# Sequence changes in a minibinder against thioredoxin

Target, thioredoxin: MADNVIIITQDELDEVRSNNPKLVVDCWADWCGPCRLLTPILEKLAQDYAGRITFAKMNVDENQEAAQRFRIMAIPTILVFKDGKVVDQLIGLMPREDIEEVLRKHF

Starting minibinder: GEEEERRLDQYMFFSGMLRAMIFNYDGPPEEAIEKGRKMAEKIEDEELREEMLKLLEELIKMRYQ

Predicted structure:
């Protein structure tokens, strides 16, 4: 189940966004309470969208240069990549329906 | 230029993480404060480090005062 959400590092991010035309990256930290609540929502989405949209998680404590590059200033933050470029971001914990609305907008 | 943009990126990230640590930490307040202090103390840029340590003190006051 959780295997549908890939764990990426900042060194992998450029390759992953280049190879995955529809990519969603959850930026999180282990001490972040709301981040833990978002995880099962993203796991279910990754399962339901397998083969169509790639879901990943990137820990901001371990990947601070990328988090700074993408101007992450709150967690959780979901970055939405289309064809390798950020087209949207979602800040904070939200229900699945709100995430899907953004996915429909871009994908 | 690039230096100003990089400094802005760092400021936004660290200030955001300190706010999240003080207000959204899953654990005791003492652990949140210590984690925030350790993050700020590791900042290489001396001026930014001073700014973030000062910000941390203000956030602690806001939350726990």
């Amino acid at each position: 189940m959780a295997d549908n959400v890939i764990i990426i590092t900042q060194d992998e991010l450029d390759e992953v966004r280049s190879n995955n035309p529809k990519l969603v990256v959850d930026c999180w930290a282990d001490w972040c309470g709301p981040c833990r609540l978002l995880t099962p929502i993203l796991e279910k989405l990754a399962q339901d969208y397998a083969g169509r949209i790639t879901f990943a998680k990137m820990n901001v404590d371990e990947n601070q240069e990328a988090a700074q590059r993408f101007r992450i200033m709150a967690i959780p933050t979901i970055l939405v990549f289309k064809d390798g470029k950020v087209v949207d971001q979602l800040i904070g914990l939200m229900p699945r329906e709100d995430i899907e609305e953004v996915l429909r907008k871009h994908f | 230029g690039e230096e100003e943009e990089r400094r802005l990126d760092q400021y936004m990230f660290f200030s955001g993480m300190l706010r999240a640590m003080i207000f959204n930490y899953d654990g005791p307040p003492e652990e949140a404060i210590e984690k925030g202090r350790k993050m700020a103390e590791k900042i290489e840029d001396e001026e930014l480090r001073e700014e973030m340590l000062k910000l941390l003190e203000e956030l602690i006051k806001m939350r726990y005062q």

All structures and binding effects here are computed estimates, and only experiments could confirm them.

## Q10N

Q10N, in the binder's first helix, is predicted to be strongly deleterious. Q10 only grazes target Q68, yet with the same amide on a side chain one methylene shorter, the model cannot place the binder reliably. So light a contact does not explain the loss. The starting design remains the current lead.

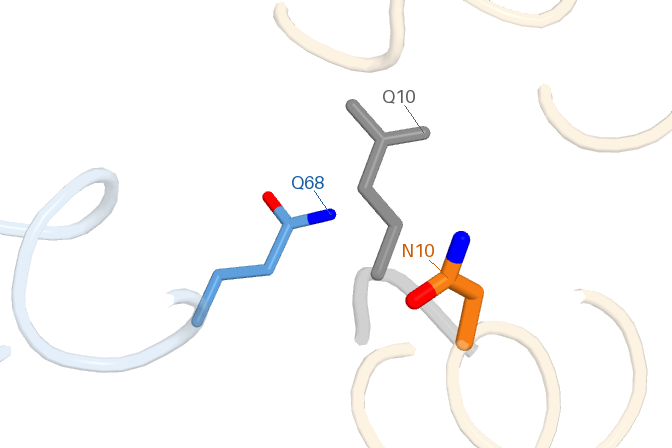
Q10N near target Q68, with the old side chain in gray, the new one in orange and the target in blue. These views use one predicted model apiece and draw its polar contacts as dashes; the description keeps to bonds found in a majority of the models.

## D9Q+F13N

The D9Q+F13N mutant ranks far lower than the current lead. In the lead's first helix, D9 forms a salt bridge with target R71 and leans on Q68, while binder F13 lies against target V60, Q64, A67 and Q68. The mutant has no dependable binding mode. Losing either the charge or the aromatic ring could be responsible.

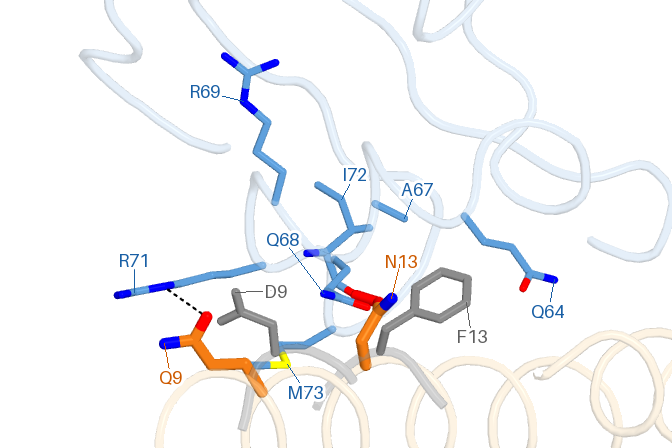
D9Q+F13N with target Q64, A67, Q68, R71 and their neighbors.

## M52K

M52K, in the third helix, is predicted to boost binding. Neither methionine nor lysine keeps a contact with the target, and binder F13 stops touching target V60, so the contacts do not account for the gain. Lysine may simply suit this part of the binder better. This mutant becomes the current lead.

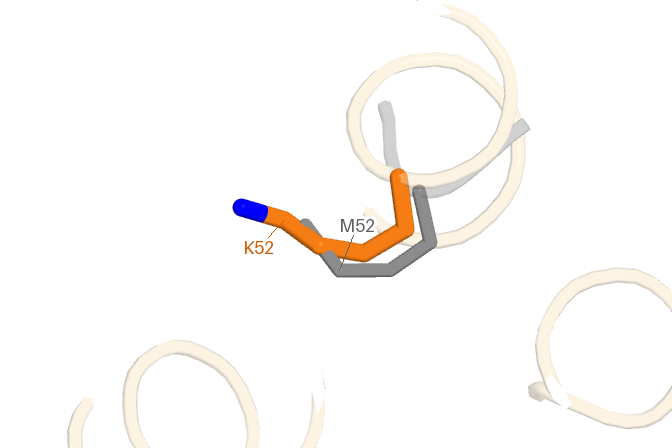
M52K, with no target residue near enough to draw.

## K35W

With K35W, the design is much less likely to bind, by the model. K35 reaches from the binder's second helix to target W31, but with tryptophan there the complex becomes uncertain. A rigid double ring may not fit where the slender, flexible lysine does.

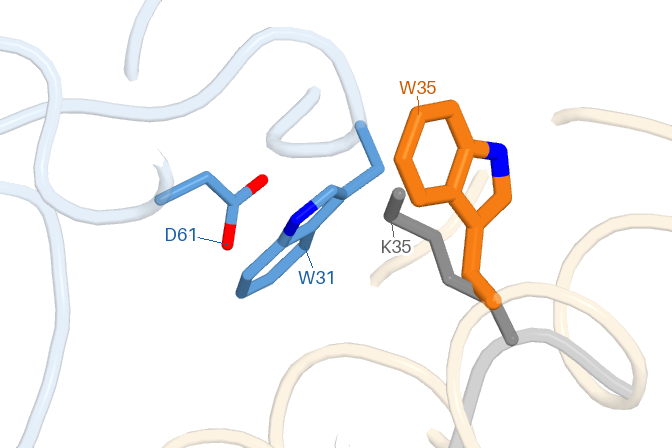
K35W beside target W31 and D61.

## F13H+Y25F

Together, F13H+Y25F are predicted to diminish binding sharply. In the current lead, F13 meets target Q64, A67 and Q68, and the binder's loop residue Y25 rests on target W31. The mutant finds no reliable placement. Histidine is more polar than phenylalanine, and Y25F removes a hydroxyl, but their effects cannot be separated here.

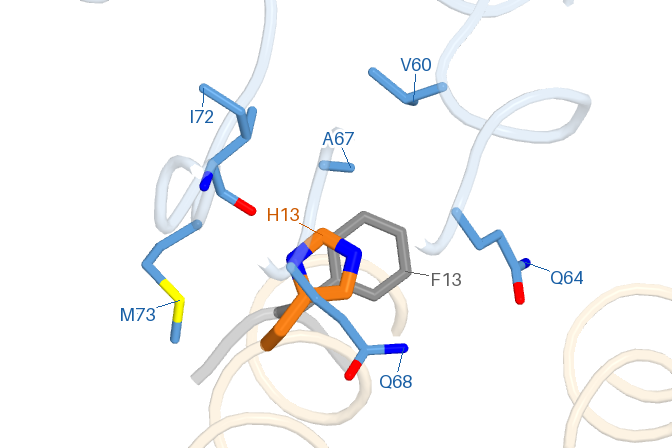
F13H among target residues including V60, Q64, A67 and Q68.

## A20K

A20K ranks far below the current lead. The alanine's methyl group, on the first helix, sits against target W31, and the lysine mutant cannot be positioned with confidence. A long, charged side chain is probably hard to accommodate against this nonpolar surface.

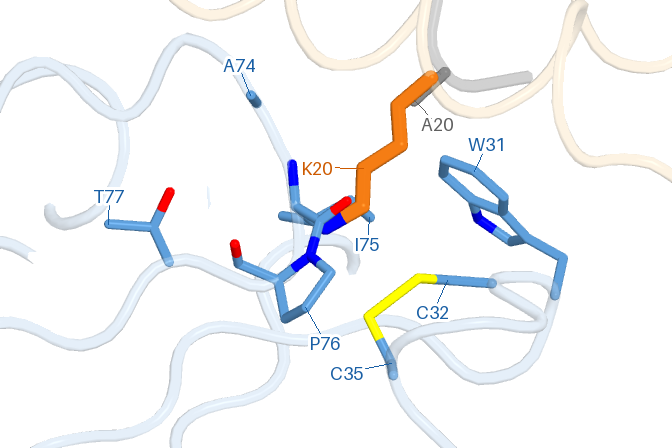
A20K laid onto the earlier design's pose, near target W31, A74, I75 and P76.

## M17G

For M17G, the predicted effect is strongly deleterious. M17 extends from the first helix to target A74 and I75, whereas the glycine mutant has no well-defined interface. Removing the side chain probably leaves a hydrophobic gap, and glycine may also loosen the helix.

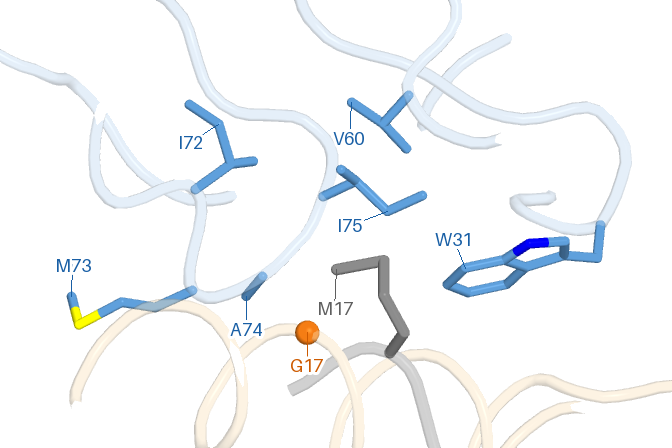
M17G facing target W31, A74, I75 and nearby residues.

## G1S+N24H

G1S+N24H is predicted to be beneficial. Binder position 1 has no lasting target contact in either form. At the end of the first helix, H24 keeps the asparagine's backbone hydrogen bond to target G33 and its contact with P34, while binder K35 loses touch with target W31. The histidine ring might sit better against proline, but neither change is tested alone. Both join M52K in the current lead.

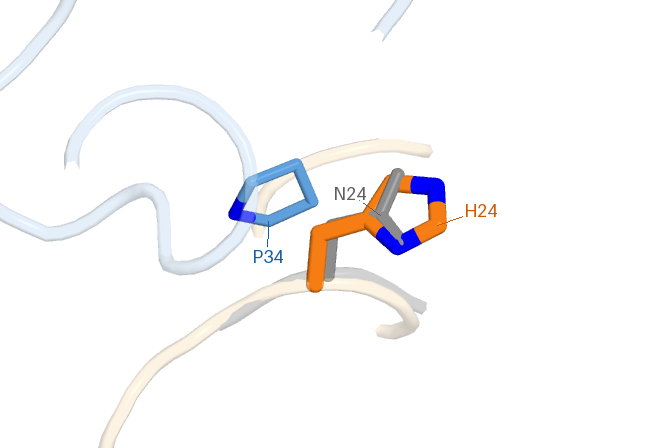
N24H next to target P34.

## F14Y

F14Y is predicted to be neutral. On the first helix, F14 only brushes target Q64 and Q68, and tyrosine adds a hydrogen bond to Q64. At the rim of an interface, such a bond may do little more than replace one with water. The current lead keeps F14.

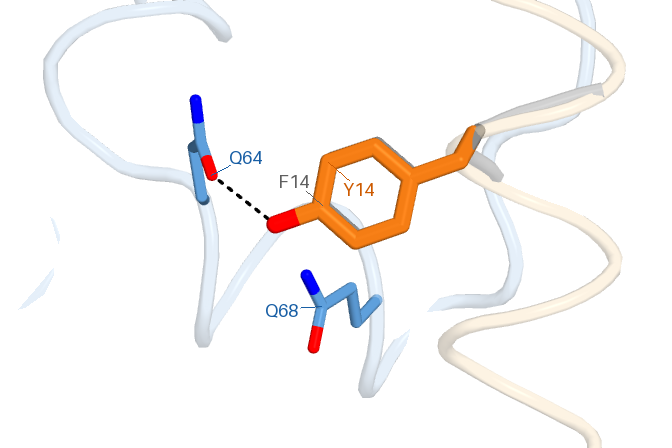
F14Y with target Q64 and Q68.

## D26M

The loop change D26M ranks about level with the current lead. The backbone hydrogen bond to target W31 and the contact with R36 survive. Methionine gives up the salt bridge to target R36 and gains contacts with C32 and G33, which may offset the loss. The change is not carried forward.

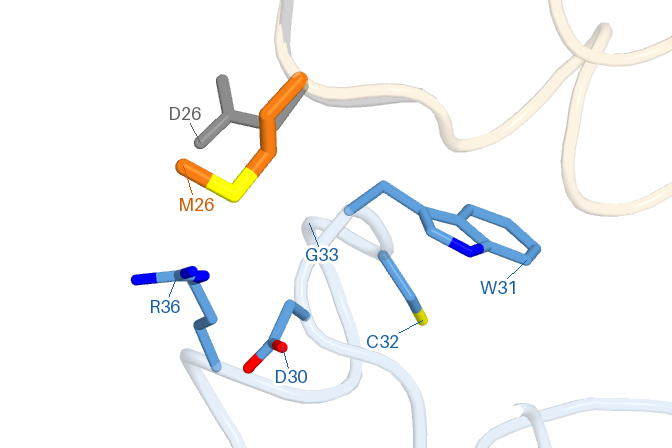
D26M alongside target W31, C32, G33 and R36.

## A20L+D26W

A20L+D26W makes binding much less likely, by the model. L20 adds target A74 to the alanine's contacts with W31 and I75. Binder W26 keeps the backbone hydrogen bond and lies against target W31, G33 and R36, without the salt bridge. Binder M17 also reaches W31. The extra contacts do not explain the drop. Since D26M tolerates losing the salt bridge, crowding by one or both larger side chains is a more plausible cause.

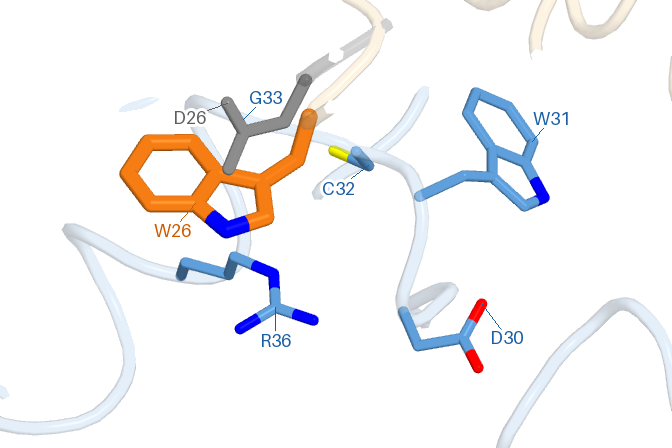
D26W near target W31, G33 and R36.

## M12I+F13A

The pair M12I+F13A is predicted to be highly deleterious. In the current lead's first helix, M12 lies along target R71 and M73, and F13 covers target V60, Q64, A67 and Q68. No trustworthy complex emerges for the mutant. Alanine probably cannot fill the space left by the ring, though the branched isoleucine may also contribute.

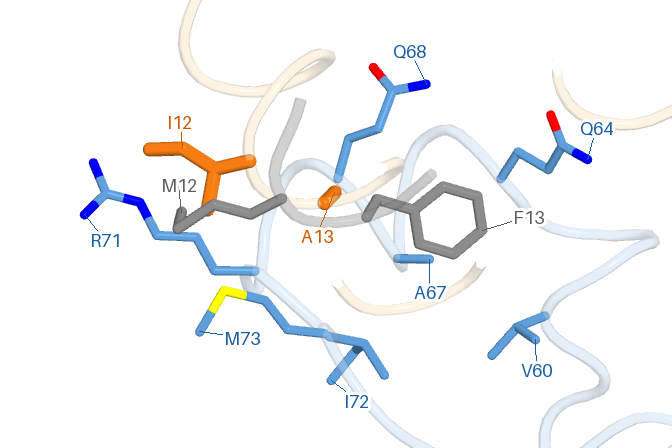
M12I+F13A with target V60, Q64, A67, Q68, R71 and M73.

## M17I

M17I is predicted to diminish binding greatly. Isoleucine retains target I75 but exchanges A74 for W31, and binder K35 regains its contact with W31. Taken with M17G, this suggests that the site needs methionine's long, unbranched shape as well as its hydrophobicity.

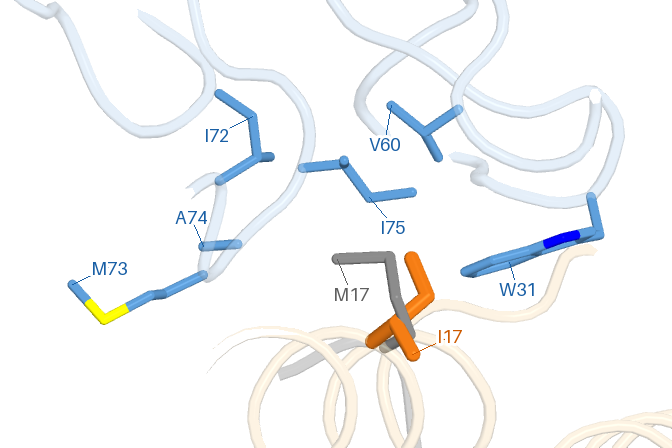
M17I among target residues including W31, A74 and I75.

## M12D+F13R

M12D+F13R ranks much lower than the current lead. Charges replace two nonpolar side chains, one touching target R71 and M73 and the other the patch around target V60 and A67, and the binder's placement becomes unreliable. Burying arginine in that patch is probably costly, although this mutant alone cannot apportion the loss.

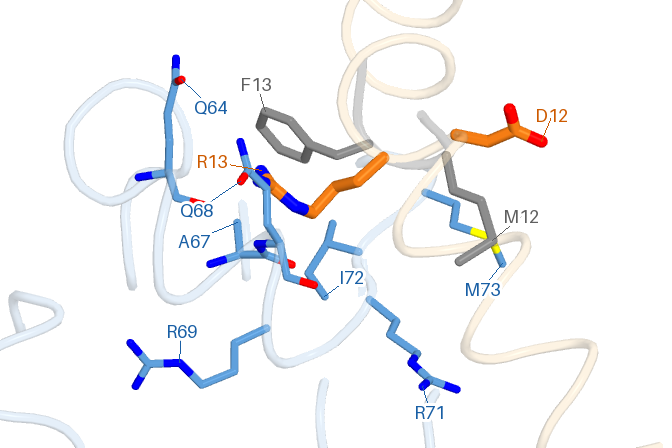
M12D+F13R overlaid on the earlier design's pose, near target A67, Q68, R71 and M73.

## F14Y+M21Y

By the model, F14Y+M21Y is far less likely to bind. Y14 now donates or accepts a hydrogen bond with target Q68, and Y21 on the first helix touches target W31 as methionine does. Because F14Y alone is predicted to be neutral, M21Y is the likelier cause. The contacts show no clear reason, but a stiff ring may fit W31 less well than a pliable chain.

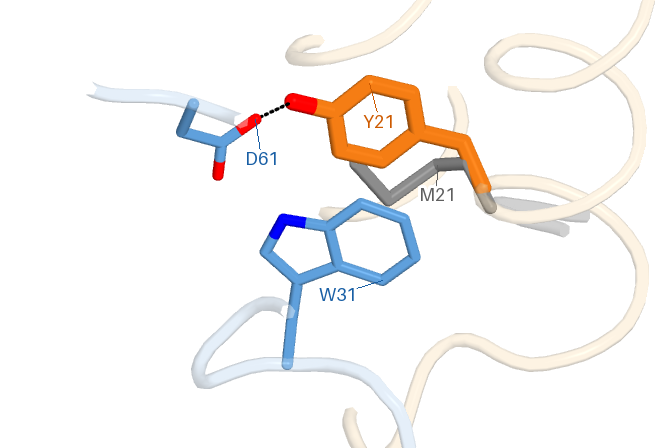
M21Y beside target W31 and D61.

## M12D

On its own, M12D is predicted to be neutral. Aspartate still touches target M73 and replaces methionine's packing against R71 with a salt bridge, while binder D26 stops packing against target R36. This tolerance points to F13R as the main liability in M12D+F13R. The current lead keeps M12.

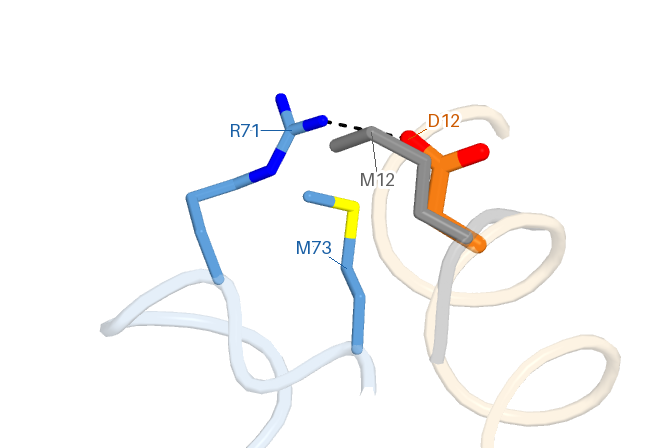
M12D with target R71 and M73.

## D9H

D9H is predicted to be severely deleterious. D9 touches target Q68 and pairs with R71, but with histidine the model settles on no convincing arrangement. A mostly uncharged ring is unlikely to sustain the salt bridge, which suggests that negative charge matters here.

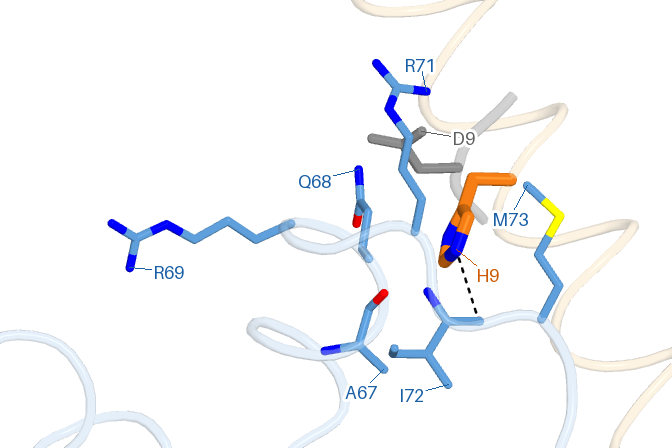
D9H near target Q68, R71 and surrounding residues.

## D9E

D9E ranks higher than the current lead. Glutamate preserves the contact with target Q68 and the salt bridge to R71, and now also packs against that arginine. Binder E5, a helical turn away, gains its own salt bridge to R71. The extra methylene plausibly presents the same charge at a better distance. The change is kept.

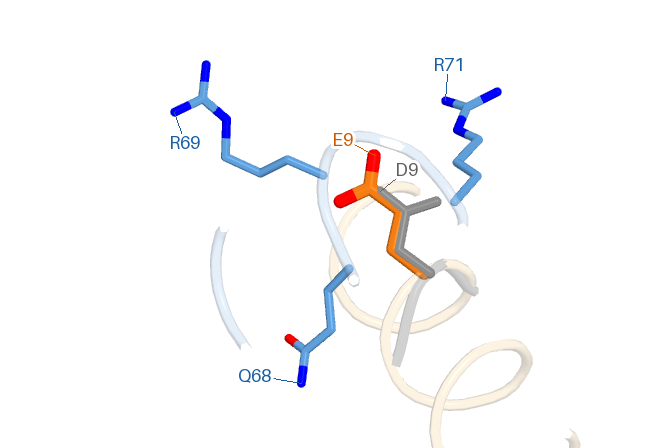
D9E with target Q68, R69 and R71.

## The final design and what the target favors

The best design carries G1S+D9E+N24H+M52K. It ranks far higher than the start, and its interface is predicted with confidence.

Final sequence: SEEEERRLEQYMFFSGMLRAMIFHYDGPPEEAIEKGRKMAEKIEDEELREEKLKLLEELIKMRYQ

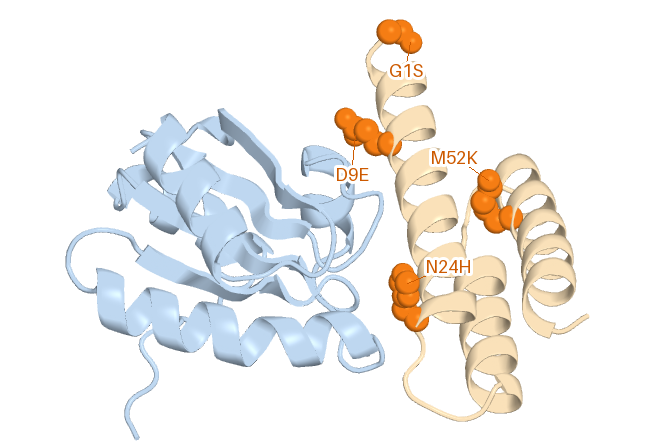
The final complex, with the target in pale blue, the binder in pale orange and side chains that differ from the start as orange spheres.

The predictions favor a binder whose first helix carries most of the interface. Position 9 is best acidic, preferably glutamate, engaging target R71 together with binder E5. Binder F13 covers target V60, Q64, A67 and Q68, and every mutant replacing it ranks far lower, though each includes a second change. Against target W31, A74 and I75, the model prefers flexible methionine at binder position 17, small alanine at 20 and probably methionine at 21.

Where the helix gives way to a loop, binder H24 and D26 make backbone hydrogen bonds to target G33 and W31, and binder Y25 rests on W31. There is some latitude at binder positions 12, 14 and 26, where M12D, F14Y and D26M are each predicted to be neutral.

The predictions argue against removing the acid at binder position 9, shortening Q10, replacing F13, truncating or branching M17, and adding bulk around target W31, even when it brings more contacts.